The target is flagellar protein FliT from Comamonadaceae.

Target sequence: MEFLVAAALERYQASWDQLIDSWFDRERFRTVNAELDEIRKLAAALPQLSVDMVEVIMRHAQLLHALVRTAGSRHAAQVIALRDKHLTAINAIRGKCTRLLAASH

Starting minibinder sequence: MSEETMRAMDEALEAAETDEEIDAVARRFMPGIPPEIAAGLRNSVKNARKKGKPPDVRDFFETLGEIL

Predicted complex (target, then binder):
């Protein structure tokens, strides 16, 4: 399960980079939403991730709002800050998945 | 905005060739449009063109509503 969450996070992170690269693309927007839902469903089996999942969901929404307000400006201070917070939340889940996998051996 | 107006806006956006022309269409059909929303619409039009698709104003505003 932990490996599947980590793999889904990698796809999600890559899809977010693609969305920012081509801001206001409905298909890329739908892709990041679908991938977030996939991670949420996988992570539901791992109660240890529940707080981190809330953080990822919150930063995902905040980043979308900031991109609307800035017309997709990746150099705007609020976009930079929210990308950092979003990535930090993703890495927190990735780190927990790594530790859980190591503990199972 | 009426279906007829959205169709007319789509036609005008399809005919626009430059960023300035796209923005002018946006201001003509939606006076007072916030600049960041007009820029998002321009990005949407250009992204559709890269995919060989016509502009779709209804789709743009529905997507915006889903985000906000």
């Amino acid at each position: 399960m932990e490996f599947l969450v980590a793999a889904a996070l990698e796809r999600y992170q890559a899809s977010w980079d693609q969305l920012i690269d081509s801001w206001f693309d409905r298909e890329r927007f739908r892709t990041v939403n679908a991938e977030l839902d996939e991670i949420r469903k996988l992570a539901a089996a791992l109660p240890q991730l529940s707080v981190d999942m809330v953080e990822v969901i919150m930063r995902h929404a905040q980043l979308l709002h900031a991109l609307v307000r800035t017309a997709g400006s990746r150099h705007a201070a609020q976009v930079i800050a929210l990308r950092d917070k979003h990535l930090t939340a993703i890495n927190a889940i990735r780190g927990k998945c790594t530790r859980l996998l190591a503990a199972s051996h | 905005m009426s279906e007829e107006t959205m169709r007319a806006m789509d036609e005008a956006l399809e005919a626009a060739e430059t960023d300035e022309e796209i923005d002018a269409v946006a201001r003509r059909f939606m006076p007072g449009i916030p600049p960041e929303i007009a820029a998002g619409l321009r990005n949407s039009v250009k992204n559709a063109r890269k995919k060989g698709k016509p502009p779709d104003v209804r789709d743009f505003f529905e997507t915006l509503g889903e985000i906000l």

All the structures and binding effects described here are predicted by computation, and none has been measured in a lab.

## Step 1: A48D/T63Q

Predicted affinity for the target after A48D/T63Q: improved. In the binder's helix 3, A48 has no lasting contact, whereas D48 forms a salt bridge with target R26. In helix 4, Q63 lies against target F24, R26 and F29 as T63 does, but its hydrogen bond goes to the R26 backbone. Binder D59 also gains a salt bridge with target R30, while a few contacts elsewhere drop out. Either mutation could account for the gain, and both enter the baseline, the best design so far.

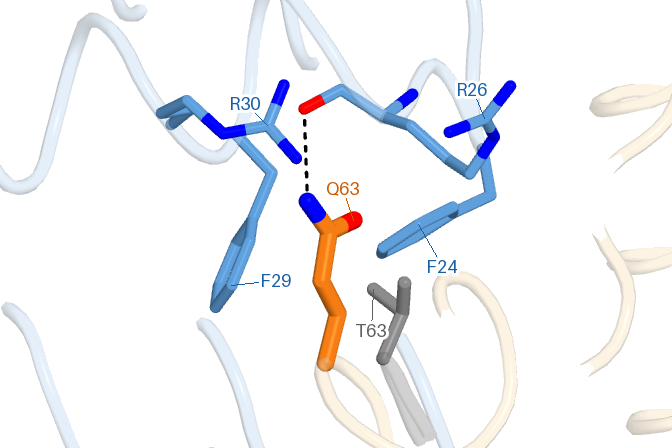
T63Q beside target F24, R26, F29 and R30, with the old side chain in gray, the new one in orange and target residues in blue. Each close-up shows one of several predicted models, with close polar atoms joined by dashes; some don't hold up in repeat predictions, and the text doesn't count them.

## Step 2: E36L

Judged against the baseline, E36L confers diminished predicted binding. Binder E36, in helix 3, rests against target A71, while leucine only grazes R69 and A71. It seems to give up a polar group without finding a snug hydrophobic fit in return, and E36 stays.

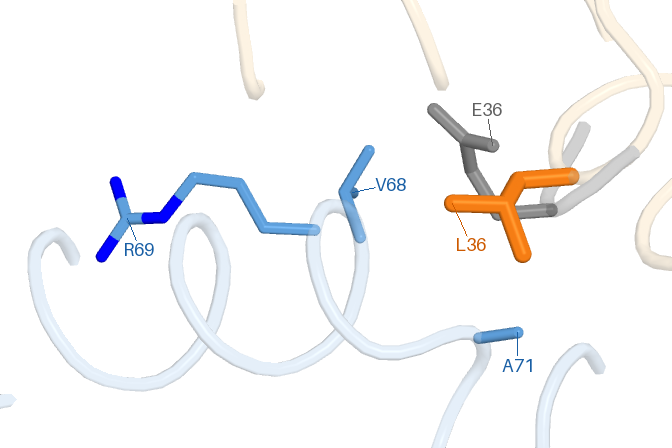
E36L with target V68, R69 and A71.

## Step 3: Q63G

Q63G is worth a look, because it severely impairs predicted binding. The variant cannot be placed reliably on the target, so its contacts are unknown. Glycine removes the side chain that covers target F24, R26 and F29 and hydrogen-bonds to the R26 backbone, and it also tends to destabilize helices. Both effects may matter. The baseline keeps Q63.

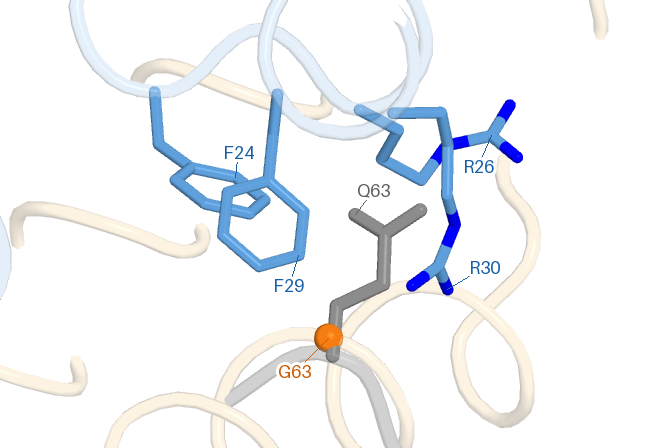
Q63G with target F24, R26, F29 and R30.

## Step 4: E66D

Modelled affinity after E66D: essentially unchanged. Binder E66, in helix 4, only brushes target F29 and N33. The shorter aspartate makes no lasting contact, and binder I67 loses touch with target H65. These peripheral contacts apparently count for little, and the mutation is not carried forward.

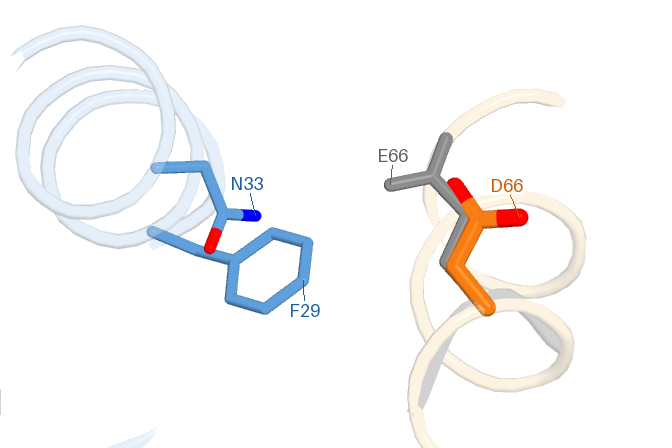
E66D with target F29 and N33.

## Step 5: E36N

Compared with the baseline, E36N is predicted to bind the target better. Asparagine keeps the contact with target A71 and adds a hydrogen bond to the backbone of target V68. Unlike a charged glutamate, its amide can donate a hydrogen bond, and its shorter reach probably suits this spot. N36 joins the baseline.

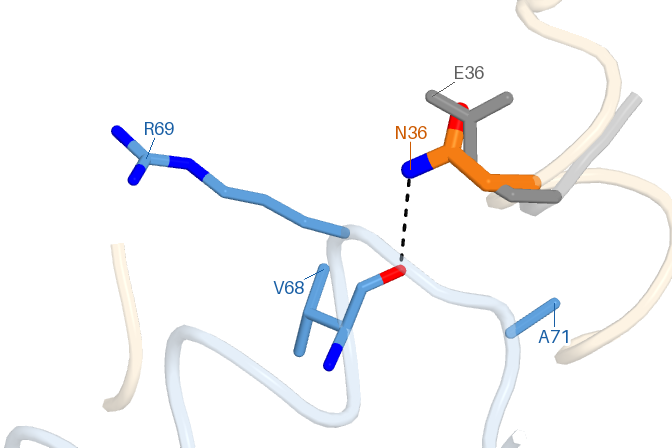
E36N with target V68, R69 and A71.

## Step 6: G40Q

G40Q deserves a look, because it sharply weakens computed binding. Binder G40, in helix 3, makes glancing contact with target F24, and the glutamine variant yields no trustworthy complex. A likely reading is that the helix passes too close to the target here to fit a long side chain. G40 stays.

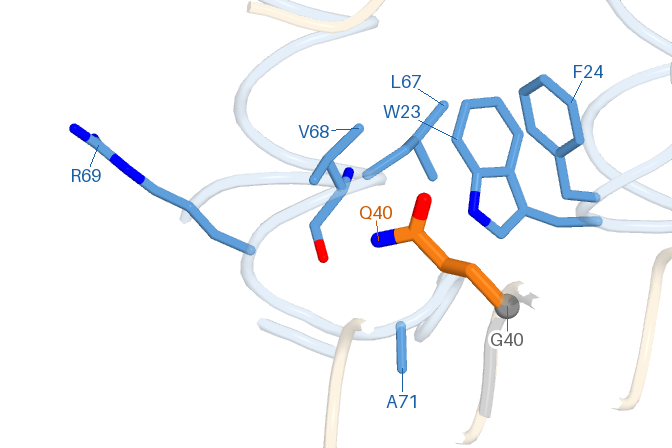
G40Q laid onto the earlier design's pose, with target W23, F24, L67, V68, R69 and A71.

## Step 7: N47R

Predicted affinity after N47R: greatly reduced. From helix 3, binder N47 hydrogen-bonds to target S22 and the F24 backbone, and leans on D25. With arginine, the binder's position becomes uncertain. Acidic D25 might look like a partner for it, but arginine is probably too long to reproduce the amide's close hydrogen bonds to this loop. N47 is kept.

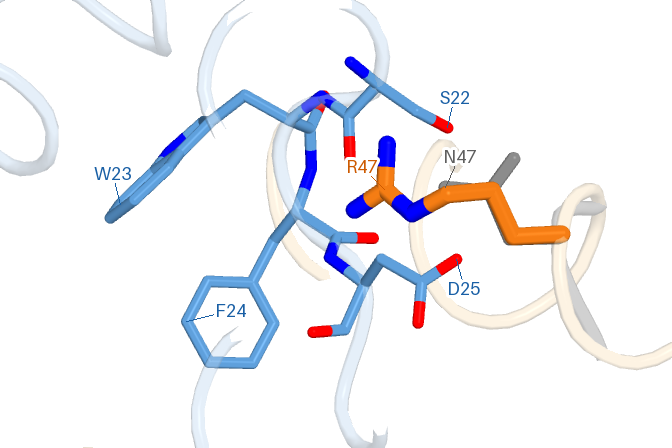
N47R laid onto the earlier design's pose, with target S22, W23, F24 and D25.

## Step 8: N36F

Judged against the baseline, N36F confers much weaker predicted binding. The ring lies against target V68 and R69, but the hydrogen bond to the V68 backbone and the A71 contact are gone. Binder N43 also stops nestling against target W23. Together with E36L, this suggests that the site values a well-placed polar group over hydrophobic bulk. N36 remains.

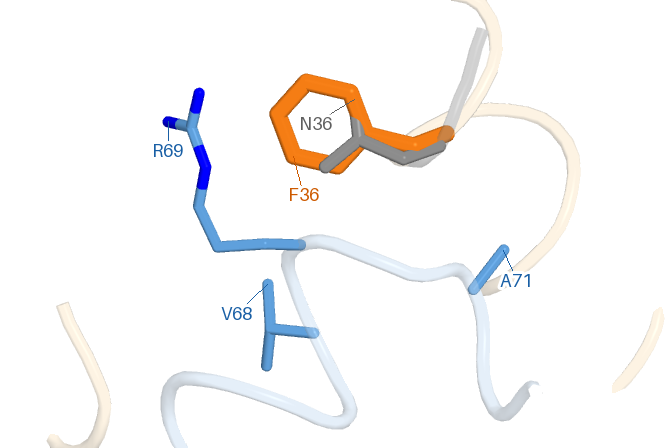
N36F with target V68, R69 and A71.

## Step 9: Q63K/I67T

Q63K/I67T is worth examining, because it badly impairs modelled binding. No dependable binding geometry emerges. In the baseline, binder I67 in helix 4 sits against a hydrophobic patch of target W23, F29, L64 and V68, which the smaller, more polar threonine would probably cover poorly. Lysine at 63, meanwhile, would bring positive charge near target R26. The blame cannot be divided between them, and neither is kept.

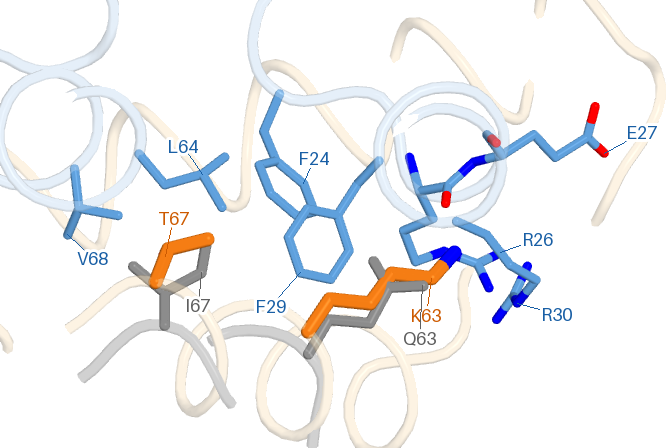
Q63K/I67T laid onto the earlier design's pose, with target F24, R26, E27, F29, R30, L64 and V68.

## Step 10: K51M/I67F

Expected affinity after K51M/I67F: far lower. Binder K51, in helix 3, forms salt bridges with target D25 and E27, though it also sits near positive R28. Methionine makes no lasting contact. F67 still meets target F29 and L64 but misses W23 and V68, and binder Q63 and L64 lose their contacts with target F24 and V68, respectively. Lost charge pairing, an ill-fitting ring or both could be responsible. The baseline takes neither mutation.

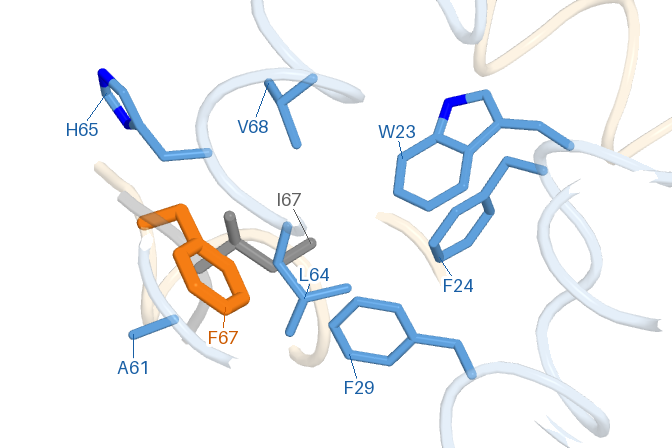
I67F with target W23, F24, F29, A61, L64, H65 and V68.

## Step 11: D48S

Relative to the baseline, D48S confers greatly diminished predicted binding. Serine is short and neutral, and the salt bridge from this position to target R26 disappears, as does the one between binder D59 and target R30. Binder E62 pairs with R26 in the variant, but that apparently fails to compensate, which suggests that the placement of the acid matters. D48 stays.

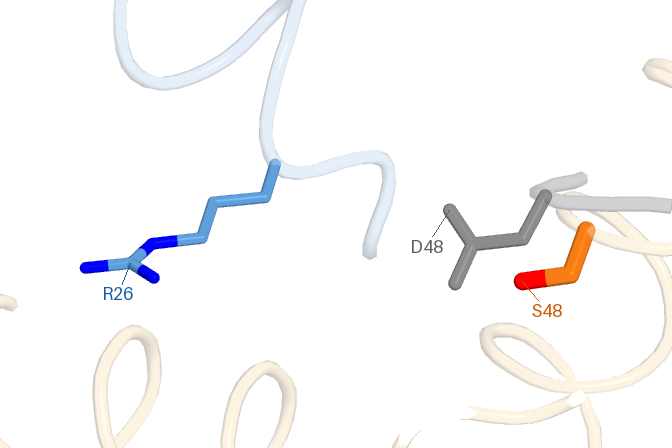
D48S with target R26.

## Step 12: G40Y

G40Y merits a look, because it strongly impairs predicted binding. Tyrosine touches target W23, F24 and V68, which sounds attractive, yet binder N43 loses its seat against W23 and binder Q63 loses F24. The ring seems to add contacts by crowding out existing ones. As with glutamine, the likely problem is lack of room, and G40 is retained.

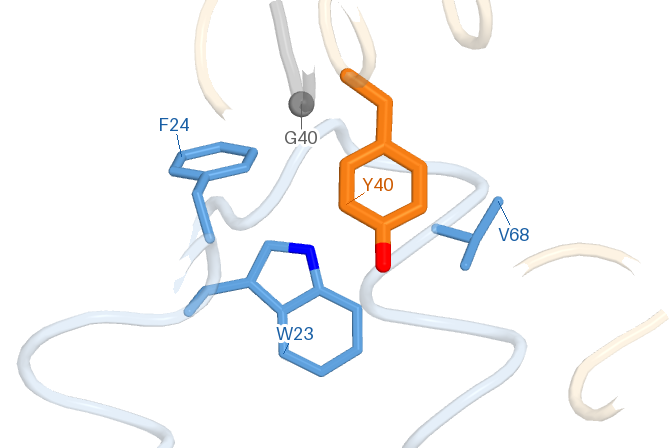
G40Y with target W23, F24 and V68.

## Step 13: D48A

Computed affinity after D48A: greatly reduced. Restoring the original alanine removes the salt bridge to target R26, and the binder shifts on the target. Binder N43 comes away from target W23, and binder N47 from D25. This reversion isolates D48 and shows that the baseline depends on it, plausibly as an anchor for helix 3. It leaves the separate value of T63Q open. D48 is kept.

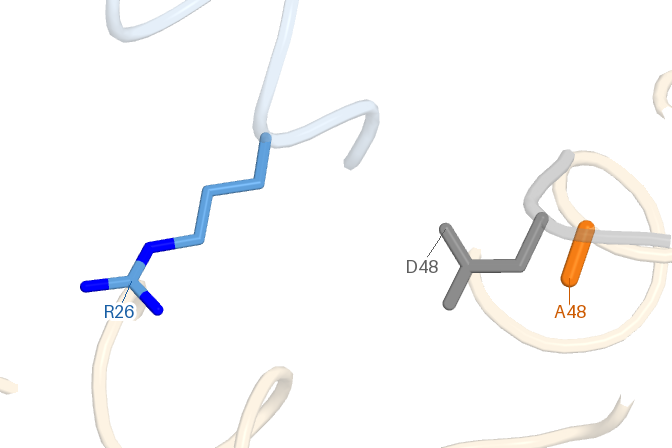
D48A with target R26.

## Step 14: L64R

Judged against the baseline, L64R is predicted to bind far more weakly. Binder L64, in helix 4, makes a hydrophobic contact with target V68, and the arginine variant has no convincing placement. Burying a long, charged side chain against a nonpolar surface is probably too costly. The leucine stays.

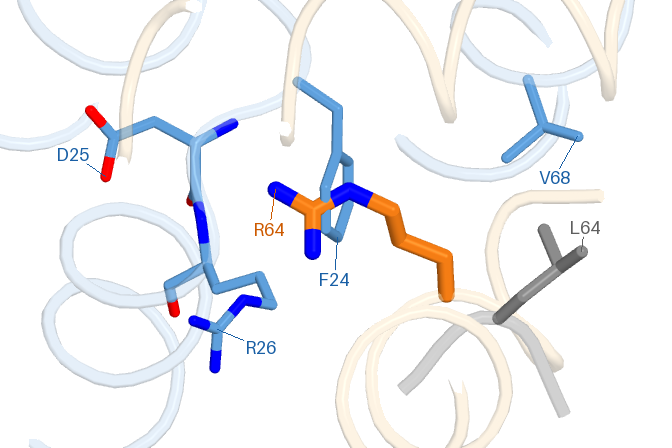
L64R laid onto the earlier design's pose, with target F24, D25, R26 and V68.

## Step 15: K53N

K53N is worth a look, because it improves predicted binding. Binder K53, in the loop between helices 3 and 4, forms a salt bridge with target E27, whereas asparagine has no lasting contact. The contacts therefore don't explain the gain. Asparagine may suit the loop's shape better, but that is a guess. N53 becomes part of the baseline.

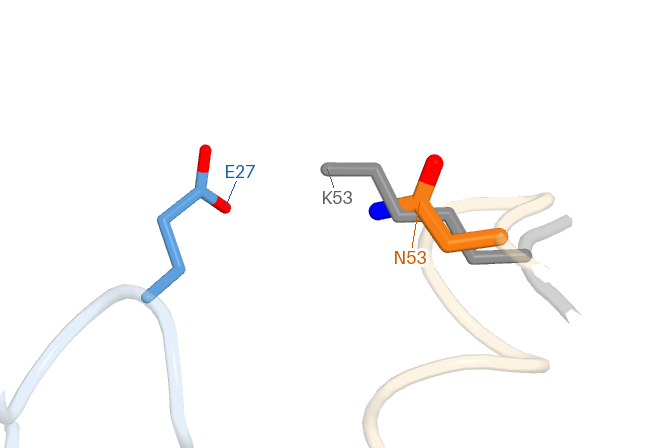
K53N with target E27.

## Step 16: N47Y

Predicted affinity after N47Y: reduced. Tyrosine lies along target S22, F24 and D25 but makes none of asparagine's hydrogen bonds. The backbone hydrogen bond between binder S44 and target F24 also goes, along with binder N43's snug contact with W23. As with arginine, a larger side chain seems a poor substitute for a compact amide against this loop. N47 remains.

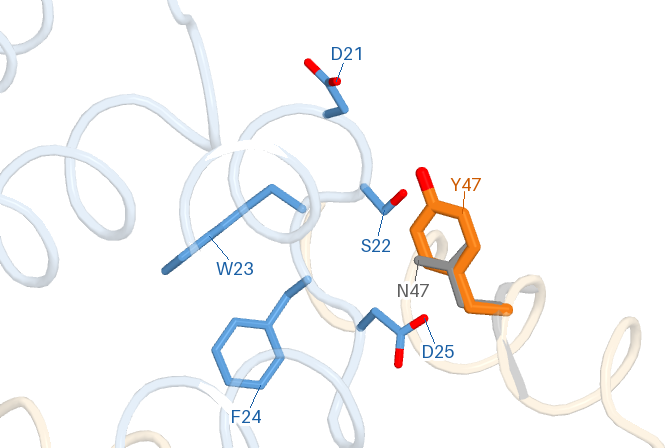
N47Y with target D21, S22, W23, F24 and D25.

## Step 17: F60M

Set against the baseline, F60M confers diminished modelled binding. Methionine still touches target F24 from helix 4, as the phenylalanine does, but binder L64 loses target V68 and binder E66 loses F29. A rigid aromatic ring may brace this helix against the target better than a flexible chain can. F60 is kept.

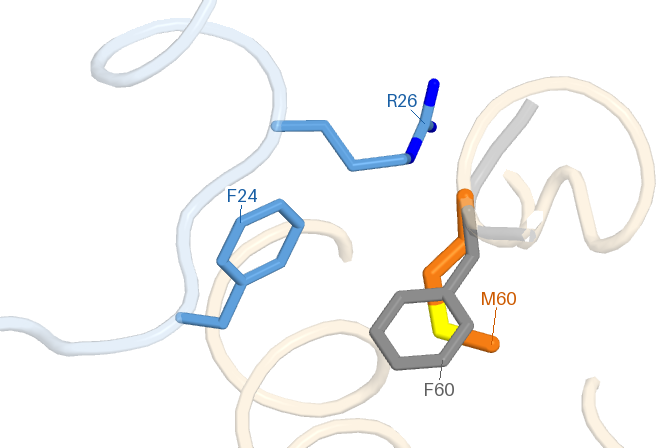
F60M with target F24 and R26.

## Step 18: E11A

E11A is worth noting, because it doesn't appreciably move predicted binding. Position 11 is in the binder's helix 1, where neither residue has a lasting contact with the target. A neutral result fits a site away from the interface, and the baseline keeps E11.

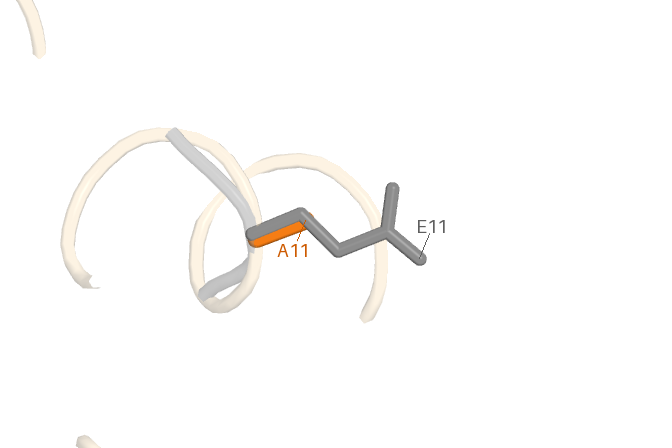
E11A, with no target residue close enough to be drawn.

## Step 19: L68R

Expected affinity after L68R: reduced. The binder's C-terminal L68 rests against target H65 and V68. With arginine, only a hydrogen bond from the binder's backbone to H65 is seen here. Binder L64 also loses target V68, and binder N47 its hydrogen bond to S22. The leucine probably helps complete the hydrophobic face of helix 4, and it stays.

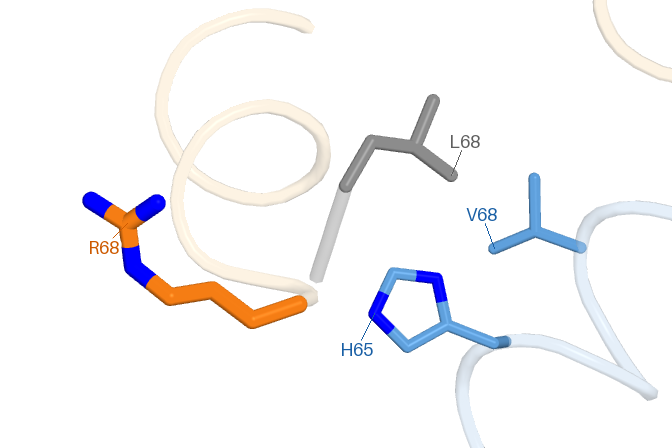
L68R with target H65 and V68.

## What this target wants from a binder

The best design carries E36N/A48D/K53N/T63Q. It is predicted to bind far better than the starting minibinder, and its interface is modelled with confidence.

Final sequence: MSEETMRAMDEALEAAETDEEIDAVARRFMPGIPPNIAAGLRNSVKNDRKKGNPPDVRDFFEQLGEIL

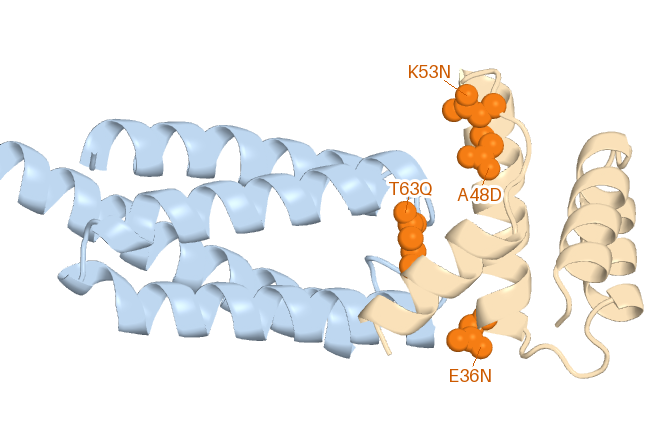
The whole final complex, with the target in pale blue, the binder in pale orange and the side chains that differ from the start as orange spheres.

The predictions favor a binder whose helix 3 meets the target with short, well-placed polar groups. Binder N47, N43 and the S44 backbone hydrogen-bond to the target's S22–F24 loop, while N36 reaches the backbone of target V68. Position 40 does best as glycine among the residues tried, apparently because space is tight.

They also favor acids around target R26, with the clearest evidence for binder D48. Binder D59 pairs with target R26 and R30, and binder K51 with D25 and E27, though neither is tested alone. Not every salt bridge is needed, since the design improves when K53 is replaced.

On helix 4 and the C-terminus, the predictions favor a close-fitting, mostly hydrophobic face. That means aromatic F60 against target F24, and aliphatic L64, I67 and L68 over the patch formed by target F29, L64, H65 and V68, although I67 is only ever changed alongside another residue. Binder Q63 combines contact with target F24 and F29 and a hydrogen bond to the R26 backbone.

The changes they disfavor are large side chains at binder positions 40 and 47, hydrophobic ones at 36, loss of the acid at 48, methionine at 60, glycine at 63, and arginine at 64 or 68. The substitutions tried at 11 and 66 make little predicted difference.